Side-chain replacements in a minibinder against Cmr5

The binder covered a mostly helical surface of Cmr5, a protein associated with the CRISPR type III-B/RAMP module. On this surface, a tyrosine, a valine and a histidine lay among lysines, arginines, glutamines and several acidic residues.

Target sequence: MNWQPYNLDQEAQRLVLAFRNKEGVIGQSHKMRVTVAYGLERFWGEHLRLLGKNDAKEREKGKYWQSVWKEFVRIMKRTGVELPSDEISDRNTEQIEEVAKKLWSLSLDDQKICLSVLTQFCDSLVWWTQRYKKAGDREEEV

Starting binder, 71 residues: MSELEFQKQIFLEAAALYVGLFGDNKLAHRLYDKLYDDLEAAETADEQWEAASDFFDKMDNDVEAEEDAAQ

Co-folded model of the target and the binder:
């Protein structure tokens, strides 16, 4: 694989910075890291579950999950693995079913590559979350 | 090692990183201890997922809120 880990770190940093001011959102990086163990479909589906919530705080978590998935799809495209990246409406059953079917139909080798990259991406998300939560106390003075 | 046992190890590692952000925060450590017990009791992957999801949600909602109020 001719992948450059440098891009994973930069994109993870950008995502964490974009969401760090939303209360309780970037802590979801730790949940993402765990969720990889349950496969691509559960990881992808978490944003649908959260965006469908009545609570605005939960919907912000859903936006973070969605942004992480979209960036992951862009990363995997560079390796030649095509993943669904369309904006998913929770009211569009056909689109939801198409994504699930595509994820289920990935070859074993493609699934292993995707999960390996996603694990590294989530490790980077956790790392930047740890760094910015520890540093964020100093920014309150501004 | 069973799949459940392997996943438990991953969950506890991620949980420890998150708890570590809060130092000796007692609520965070109680949540970690509960997570450990819940993972030991879990008989299915879905039960493990529910335990982990509960832990992370409570860390986000209760522990972070406690730390924000103390600032």
């Amino acid at each position: 694989m001719n992948w450059q880990p440098y891009n994973l770190d930069q994109e993870a940093q950008r995502l964490v910075l974009a969401f760090r001011n939303k209360e309780g959102v970037i802590g979801q990086s730790h949940k993402m890291r765990v969720t990889v163990a349950y496969g691509l479909e559960r990881f992808w589906g978490e944003h649908l579950r959260l965006l469908g919530k009545n609570d605005a705080k939960e919907r912000e978590k859903g936006k973070y999950w969605q942004s992480v998935w979209k960036e992951f799809v862009r990363i995997m495209k560079r390796t030649g693995v095509e993943l669904p990246s369309d904006e998913i409406s929770d009211r569009n059953t056909e689109q939801i079913e198409e994504v699930a079917k595509k994820l289920w139909s990935l070859s074993l080798d493609d699934q292993k590559i995707c999960l390996s990259v996603l694990t590294q991406f989530c490790d980077s998300l956790v790392w930047w979350t740890q760094r910015y939560k520890k540093a964020g106390d100093r920014e309150e003075e501004v | 090692m069973s799949e459940l046992e392997f996943q438990k190890q991953i969950f506890l590692e991620a949980a420890a990183l998150y708890v570590g952000l809060f130092g000796d925060n007692k609520l965070a450590h109680r949540l970690y201890d509960k997570l450990y017990d819940d993972l030991e009791a879990a008989e299915t992957a879905d039960e493990q997922w529910e335990a982990a999801s509960d832990f992370f949600d409570k860390m986000d909602n209760d522990v972070e809120a406690e730390e924000d109020a103390a600032q």

All structures and outcomes here were computed, so experiments might show different effects on binding.

The binder met the target through its helices 1 and 3. Each trial altered the working design, meaning the best-scoring binder up to that point, and was compared with it. Replacements were always in the binder, and the contact partners named belong to the target.

1. Ala52, in helix 3 and just within reach of the target's Val34, was changed to Ser. The variant scored far below the starting design and could not be placed reliably on the target. A hydroxyl may have been costly in nonpolar surroundings, though so light a contact explains little.

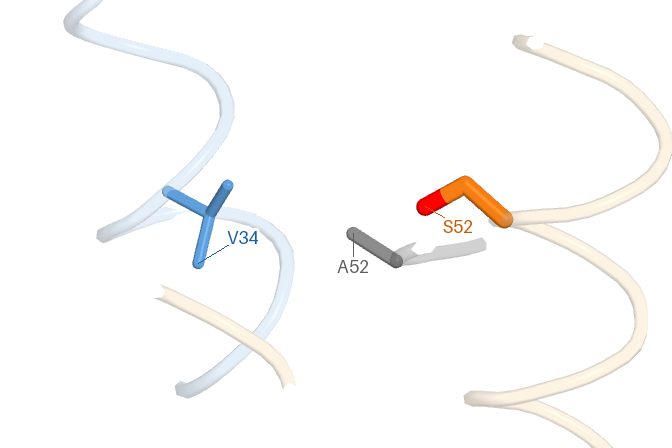
Ala52 to Ser beside Val34, with the old side chain gray, the new one orange and target residues blue. Only one of the repeated predictions is pictured each time, with dashes for its possible hydrogen bonds; the text counts only contacts that most of the models share.

2. Ala45, in helix 3, rested against the target's Tyr38 and was changed to Gly. The two designs scored about level. Gly45 made a backbone hydrogen bond to Tyr38, perhaps offsetting the lost methyl contact. Ala45 was retained.

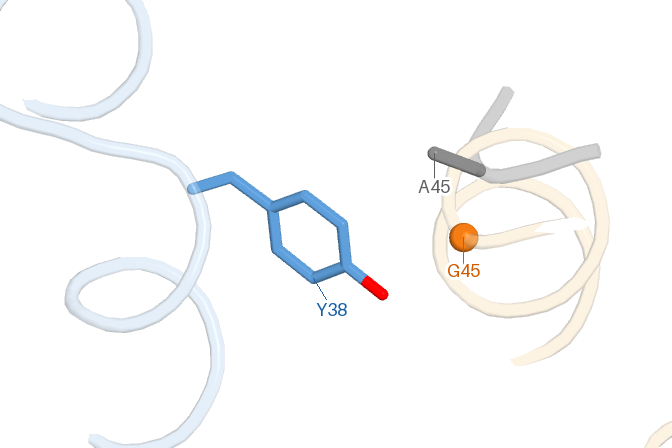
Ala45 to Gly beside the target's Tyr38.

3. Leu17 to Ala shortened a helix 1 residue that had a backbone hydrogen bond with the target's Gln130. This scored on a par with the working design and was not kept. Ala17 only grazed Gln130, and the binder's Asp60 lost its salt bridge to the target's Lys61, suggesting that neither bond was essential.

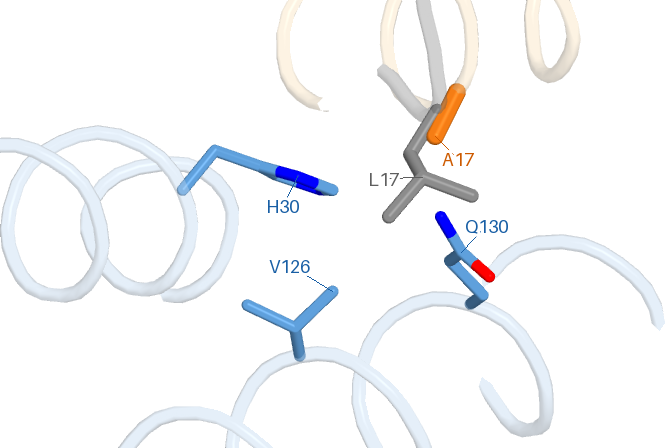
Leu17 to Ala near the target's His30, Val126 and Gln130.

4. Leu17 to Ser put a small polar group at the same site beside Gln130. Again the variant scored about level, and Leu17 stayed. Ser17 scarcely reached Gln130, the binder's Tyr18 left Gly27, and Asp60 traded its salt bridge for a hydrogen bond to the backbone of Gln28. Position 17 apparently did not need a hydrophobic side chain.

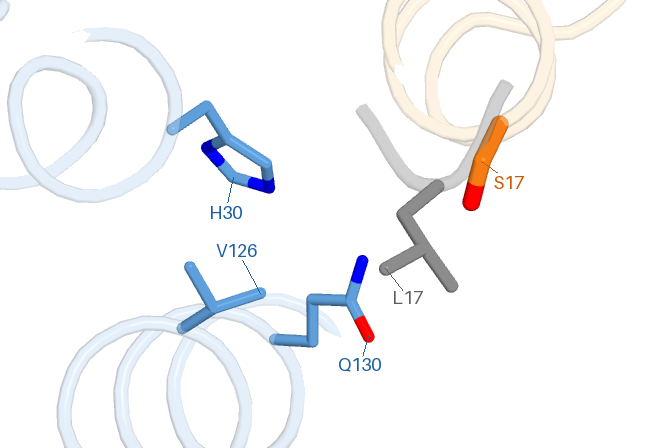
Leu17 to Ser near the target's His30, Val126 and Gln130.

5. The binder's Asn61, in helix 3, lightly touched the target's Glu58 and Lys61 and was changed to Trp. The result scored far below the working design, with no dependable binding position. A bulky aromatic ring probably suited these charged neighbours poorly.

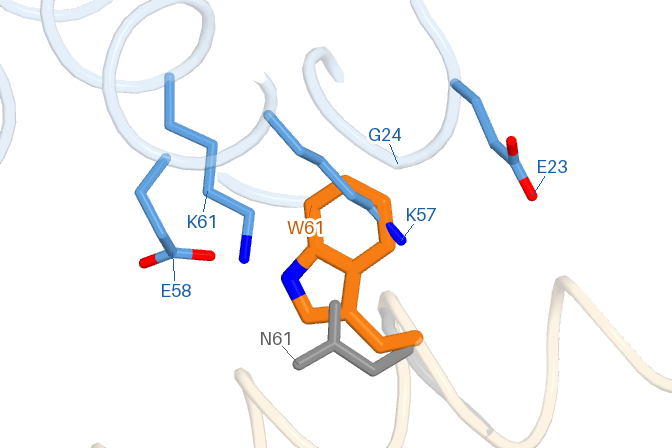
Asn61 to Trp, overlaid on the earlier pose, near the target's Glu23, Glu58 and Lys61.

6. Trp49 to Phe altered a helix 3 residue lying across the target's Thr35, Tyr38 and Arg42. It scored below the working design, and its placement was uncertain. Phenylalanine, although aromatic, may have been too small to span the surface that tryptophan covered.

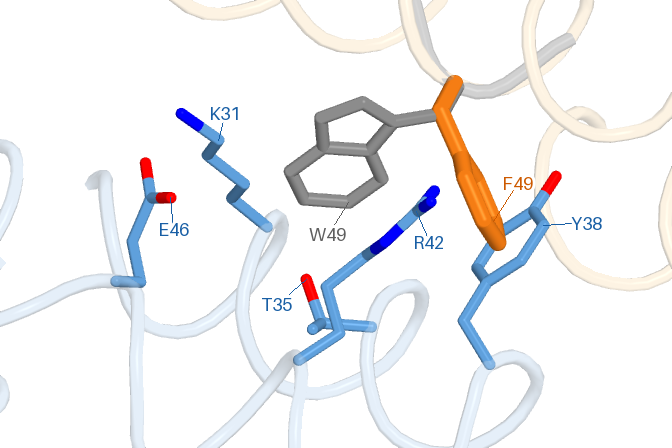
Trp49 to Phe, overlaid on the earlier pose, near the target's Thr35, Tyr38 and Arg42.

7. Ala14 to Val came together with Asp68 to Ala. In helix 1, Ala14 had grazed the target's His30 and Val34, while Asp68, in helix 3, sat near the similarly negative Glu23. The pair scored far above the starting binder and became the working design. Val14 nestled against His30, Arg33 and Val34, and Ala68 made only slight contact with Glu23. Fuller packing and relief of charge repulsion could both have helped, but neither replacement was tested alone.

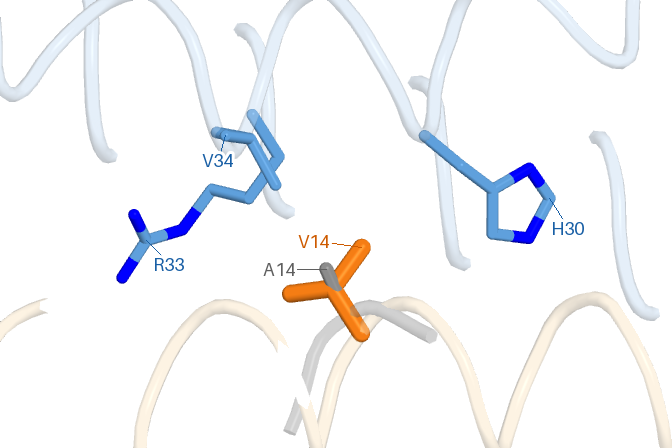
Ala14 to Val beside the target's His30, Arg33 and Val34.

8. Phe56, which pressed on the target's His30, Lys31 and Val34 from helix 3, was changed to Glu. This variant scored far below the working design and yielded no trustworthy complex. Even with a lysine nearby, a carboxylate was probably a poor substitute for a ring covering nonpolar surface.

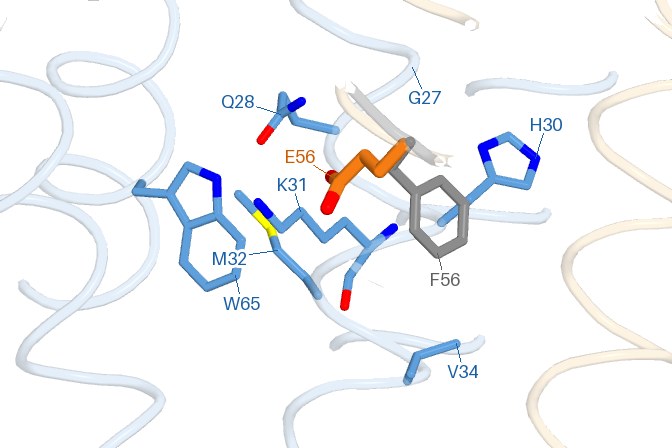
Phe56 to Glu, overlaid on the earlier pose, near the target's His30, Lys31 and Val34.

9. Leu21 to Asn, in helix 1, was paired with Ala65 to Gly, in helix 3. Leu21 had lain against the target's Gln130, Lys133 and Lys134, and Ala65 had brushed Glu23. Together they scored far below the working design. Asn21 kept only Lys133, while Gly65 still brushed Glu23. Lost packing along the target's long side chains, a helix loosened by glycine, or both could have been responsible.

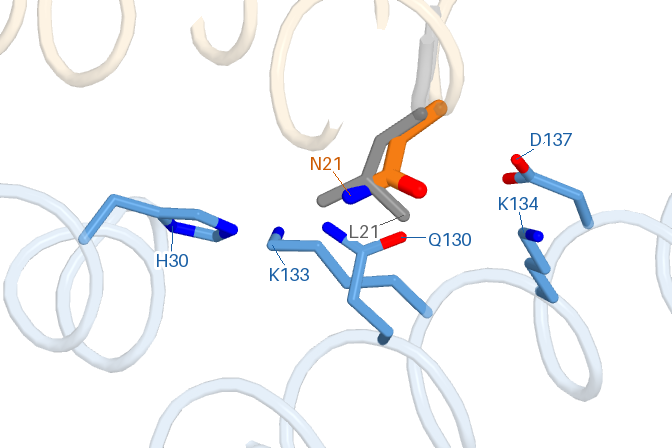
Leu21 to Asn near the target's Gln130, Lys133 and Lys134.

10. Gln7 to Arg lengthened a helix 1 residue in contact with the target's Ala37. It scored above the working design and was carried forward. Arg7 reached both Ala37 and Tyr38. The binder's Ala45 and Trp49 gained backbone hydrogen bonds with Tyr38, while Ala45 lost its packing there and Gln48 its hydrogen bond. Arginine's long chain and flat tip may have covered the tyrosine better.

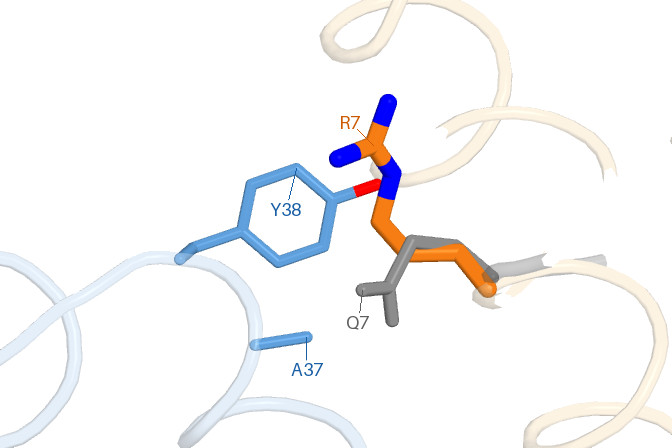
Gln7 to Arg beside the target's Ala37 and Tyr38.

11. Trp49, by now touching the target's Lys31, Thr35, Tyr38 and Arg42, was changed to Ala. The replacement scored far below the working design. Ala49 retained only its contacts with Tyr38, the binder's Asp46 lost its salt bridge to Arg42, and Ala45 lost its hydrogen bond. As with phenylalanine, the likely cause was too little side chain for a broad surface.

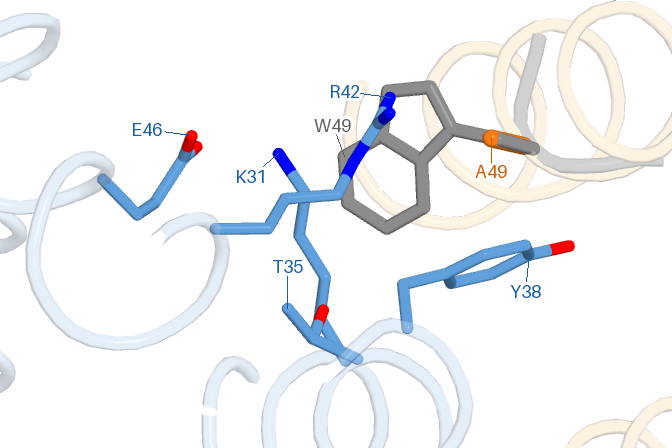
Trp49 to Ala near the target's Lys31, Thr35, Tyr38 and Arg42.

12. Tyr18 to His, in helix 1, was combined with Gln48 to Phe, in helix 3. Tyr18 had covered the target's Gly27 and His30, and Gln48 had just reached Tyr38. The combination scored far below the working design. With no reliable model of the complex, contacts could not show which replacement was responsible.

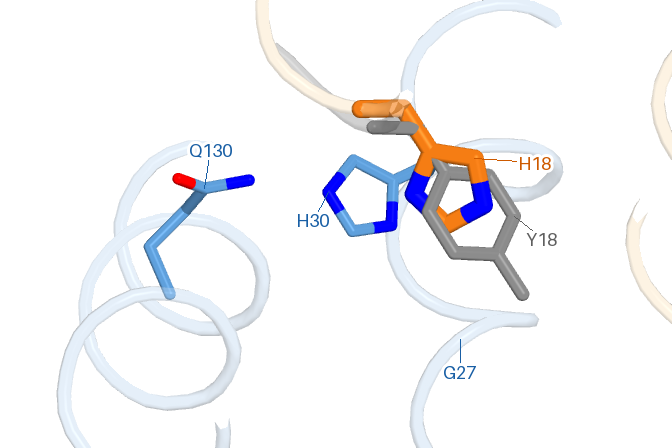
Tyr18 to His, overlaid on the earlier pose, near the target's Gly27, His30 and Gln130.

13. Phe11 to Val shrank a helix 1 residue that met the target's Val34, Ala37 and Tyr38. The variant scored above the working design and took its place. Val11 still touched Val34 and Tyr38, and Arg7 exchanged its packing against Ala37 for a hydrogen bond to that residue's backbone. At Tyr38, the Ala45 packing and Gln48 hydrogen bond returned, while the backbone bonds of Ala45 and Trp49 disappeared. The smaller side chain may have given its neighbours room to settle.

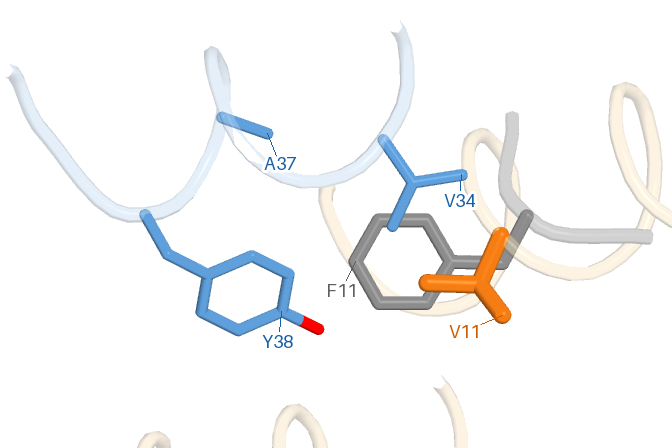
Phe11 to Val beside the target's Val34, Ala37 and Tyr38.

14. Tyr18 to His, over the target's Gly27 and His30, was tried with Asp60 to Gln. From helix 3, Asp60 had touched Gly24 and Gly27 and hydrogen-bonded to the backbone and side chain of Gln28. This pair scored below the working design. His18 kept both partners, and Gln60 bonded to Gln28 and the Gly27 backbone, but the binder's Asp57 lost its hydrogen bond to Gln28. The longer glutamine may have disturbed this polar network, though this trial could not separate the replacements.

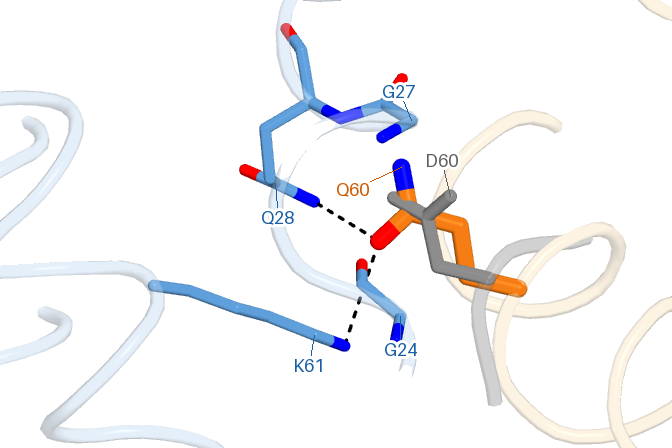
Asp60 to Gln near the target's Gly24, Gly27, Gln28 and Lys61.

15. Leu17 to Tyr and Tyr18 to His changed adjacent residues, the first bonded to the target's Gln130 and the second resting on Gly27 and His30. They scored about even with the working design and were not adopted. Tyr17 kept the backbone bond and added packing against Val126 and Gln130, while His18 touched only His30. The binder's Asn61 also bonded to Glu58, and Glu64 reached Gly24. The added contacts brought no clear predicted benefit.

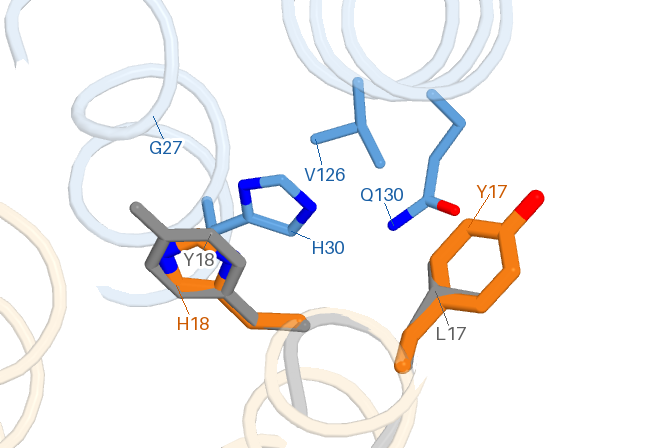
Leu17 to Tyr and Tyr18 to His near the target's Gly27, His30, Val126 and Gln130.

16. Leu17 to Gln, beside the target's Gln130, accompanied Asp60 to Ser, at the contact with Gly24, Gly27 and Gln28. The variant scored much like the working design, which was retained. Gln17 preserved the backbone bond, Ser60 touched Gly24 and hydrogen-bonded to the target's Lys61, and Glu64 again reached Gly24. A short polar residue seemed sufficient at position 60, even without a charge.

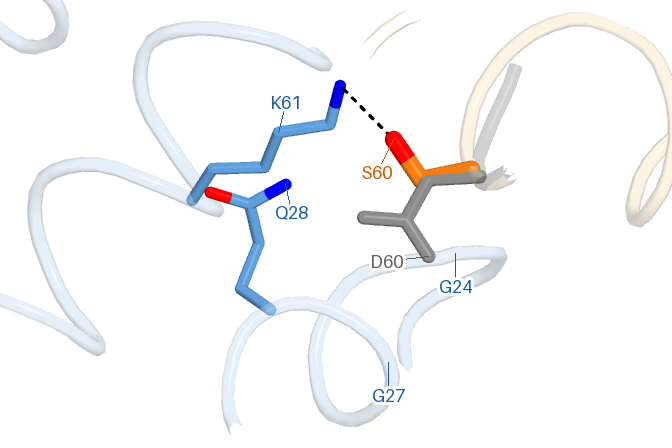
Asp60 to Ser near the target's Gly24, Gly27, Gln28 and Lys61.

17. Tyr18, lying on the target's Gly27 and His30, was changed to His alone. It scored about level with the working design and was not kept. His18 retained only His30, Leu17 lost its bond to Gln130, and Glu64 gained contact with Gly24. This tolerance pointed to Gln60 as the liability in trial 14 and, less securely because the background differed, to Phe48 in trial 12. Either effect might still have depended on pairing with histidine.

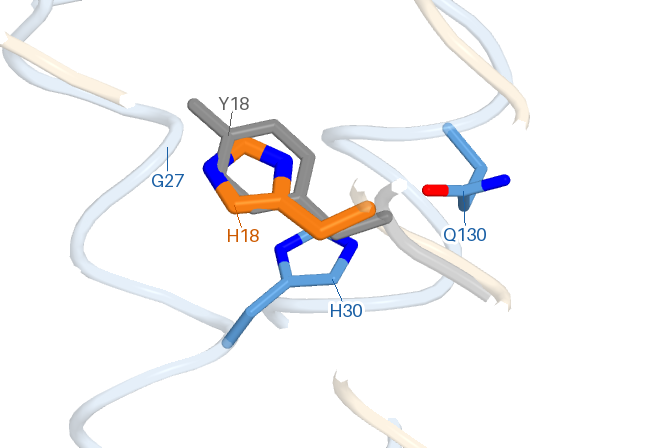
Tyr18 to His near the target's Gly27, His30 and Gln130.

The best design overall was that of trial 13, which scored far above the start and had a confidently predicted interface. It carried Gln7 to Arg, Phe11 to Val, Ala14 to Val and Asp68 to Ala.

Final sequence: MSELEFRKQIVLEVAALYVGLFGDNKLAHRLYDKLYDDLEAAETADEQWEAASDFFDKMDNDVEAEEAAAQ

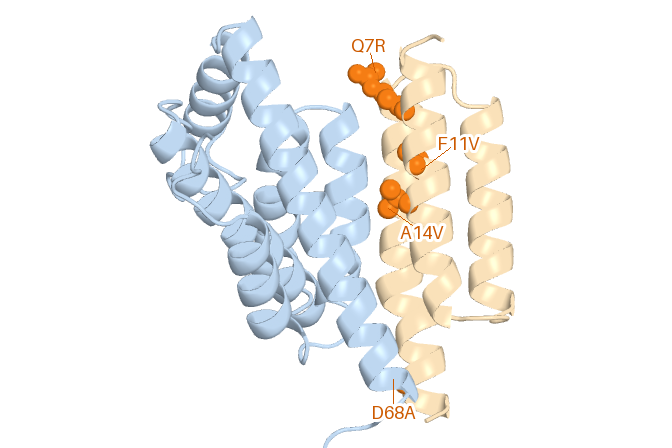
The final complex, with the target pale blue, the binder pale orange and side chains that differ from the start as orange spheres.

The predictions favored a binder that covered the target's helix from His30 to Arg42 with large aromatics, Trp49 and Phe56, and compact hydrophobic residues, Val11 and Val14. Val14 was favored jointly with a neutral residue at position 68, near the target's Glu23. At position 7 they preferred arginine, long enough to reach Tyr38 and the backbone of Ala37. Leu21 probably contributed by covering the target's Gln130, Lys133 and Lys134.

Around this core, the best model paired the binder's Asp46 with Arg42, Asp57 with Lys31 and Arg49, and Glu64 with Lys133, although those binder residues were never replaced. Position 17 accepted varied side chains, 18 took Tyr or His, 45 took Ala or Gly, and 60 appeared to suit a short polar residue. The predictions disfavored shrinking Trp49, an acidic residue at 56, serine at 52 and tryptophan at 61. Phe48, Gln60, Asn21 and Gly65 were also suspect, but only on the evidence of paired replacements.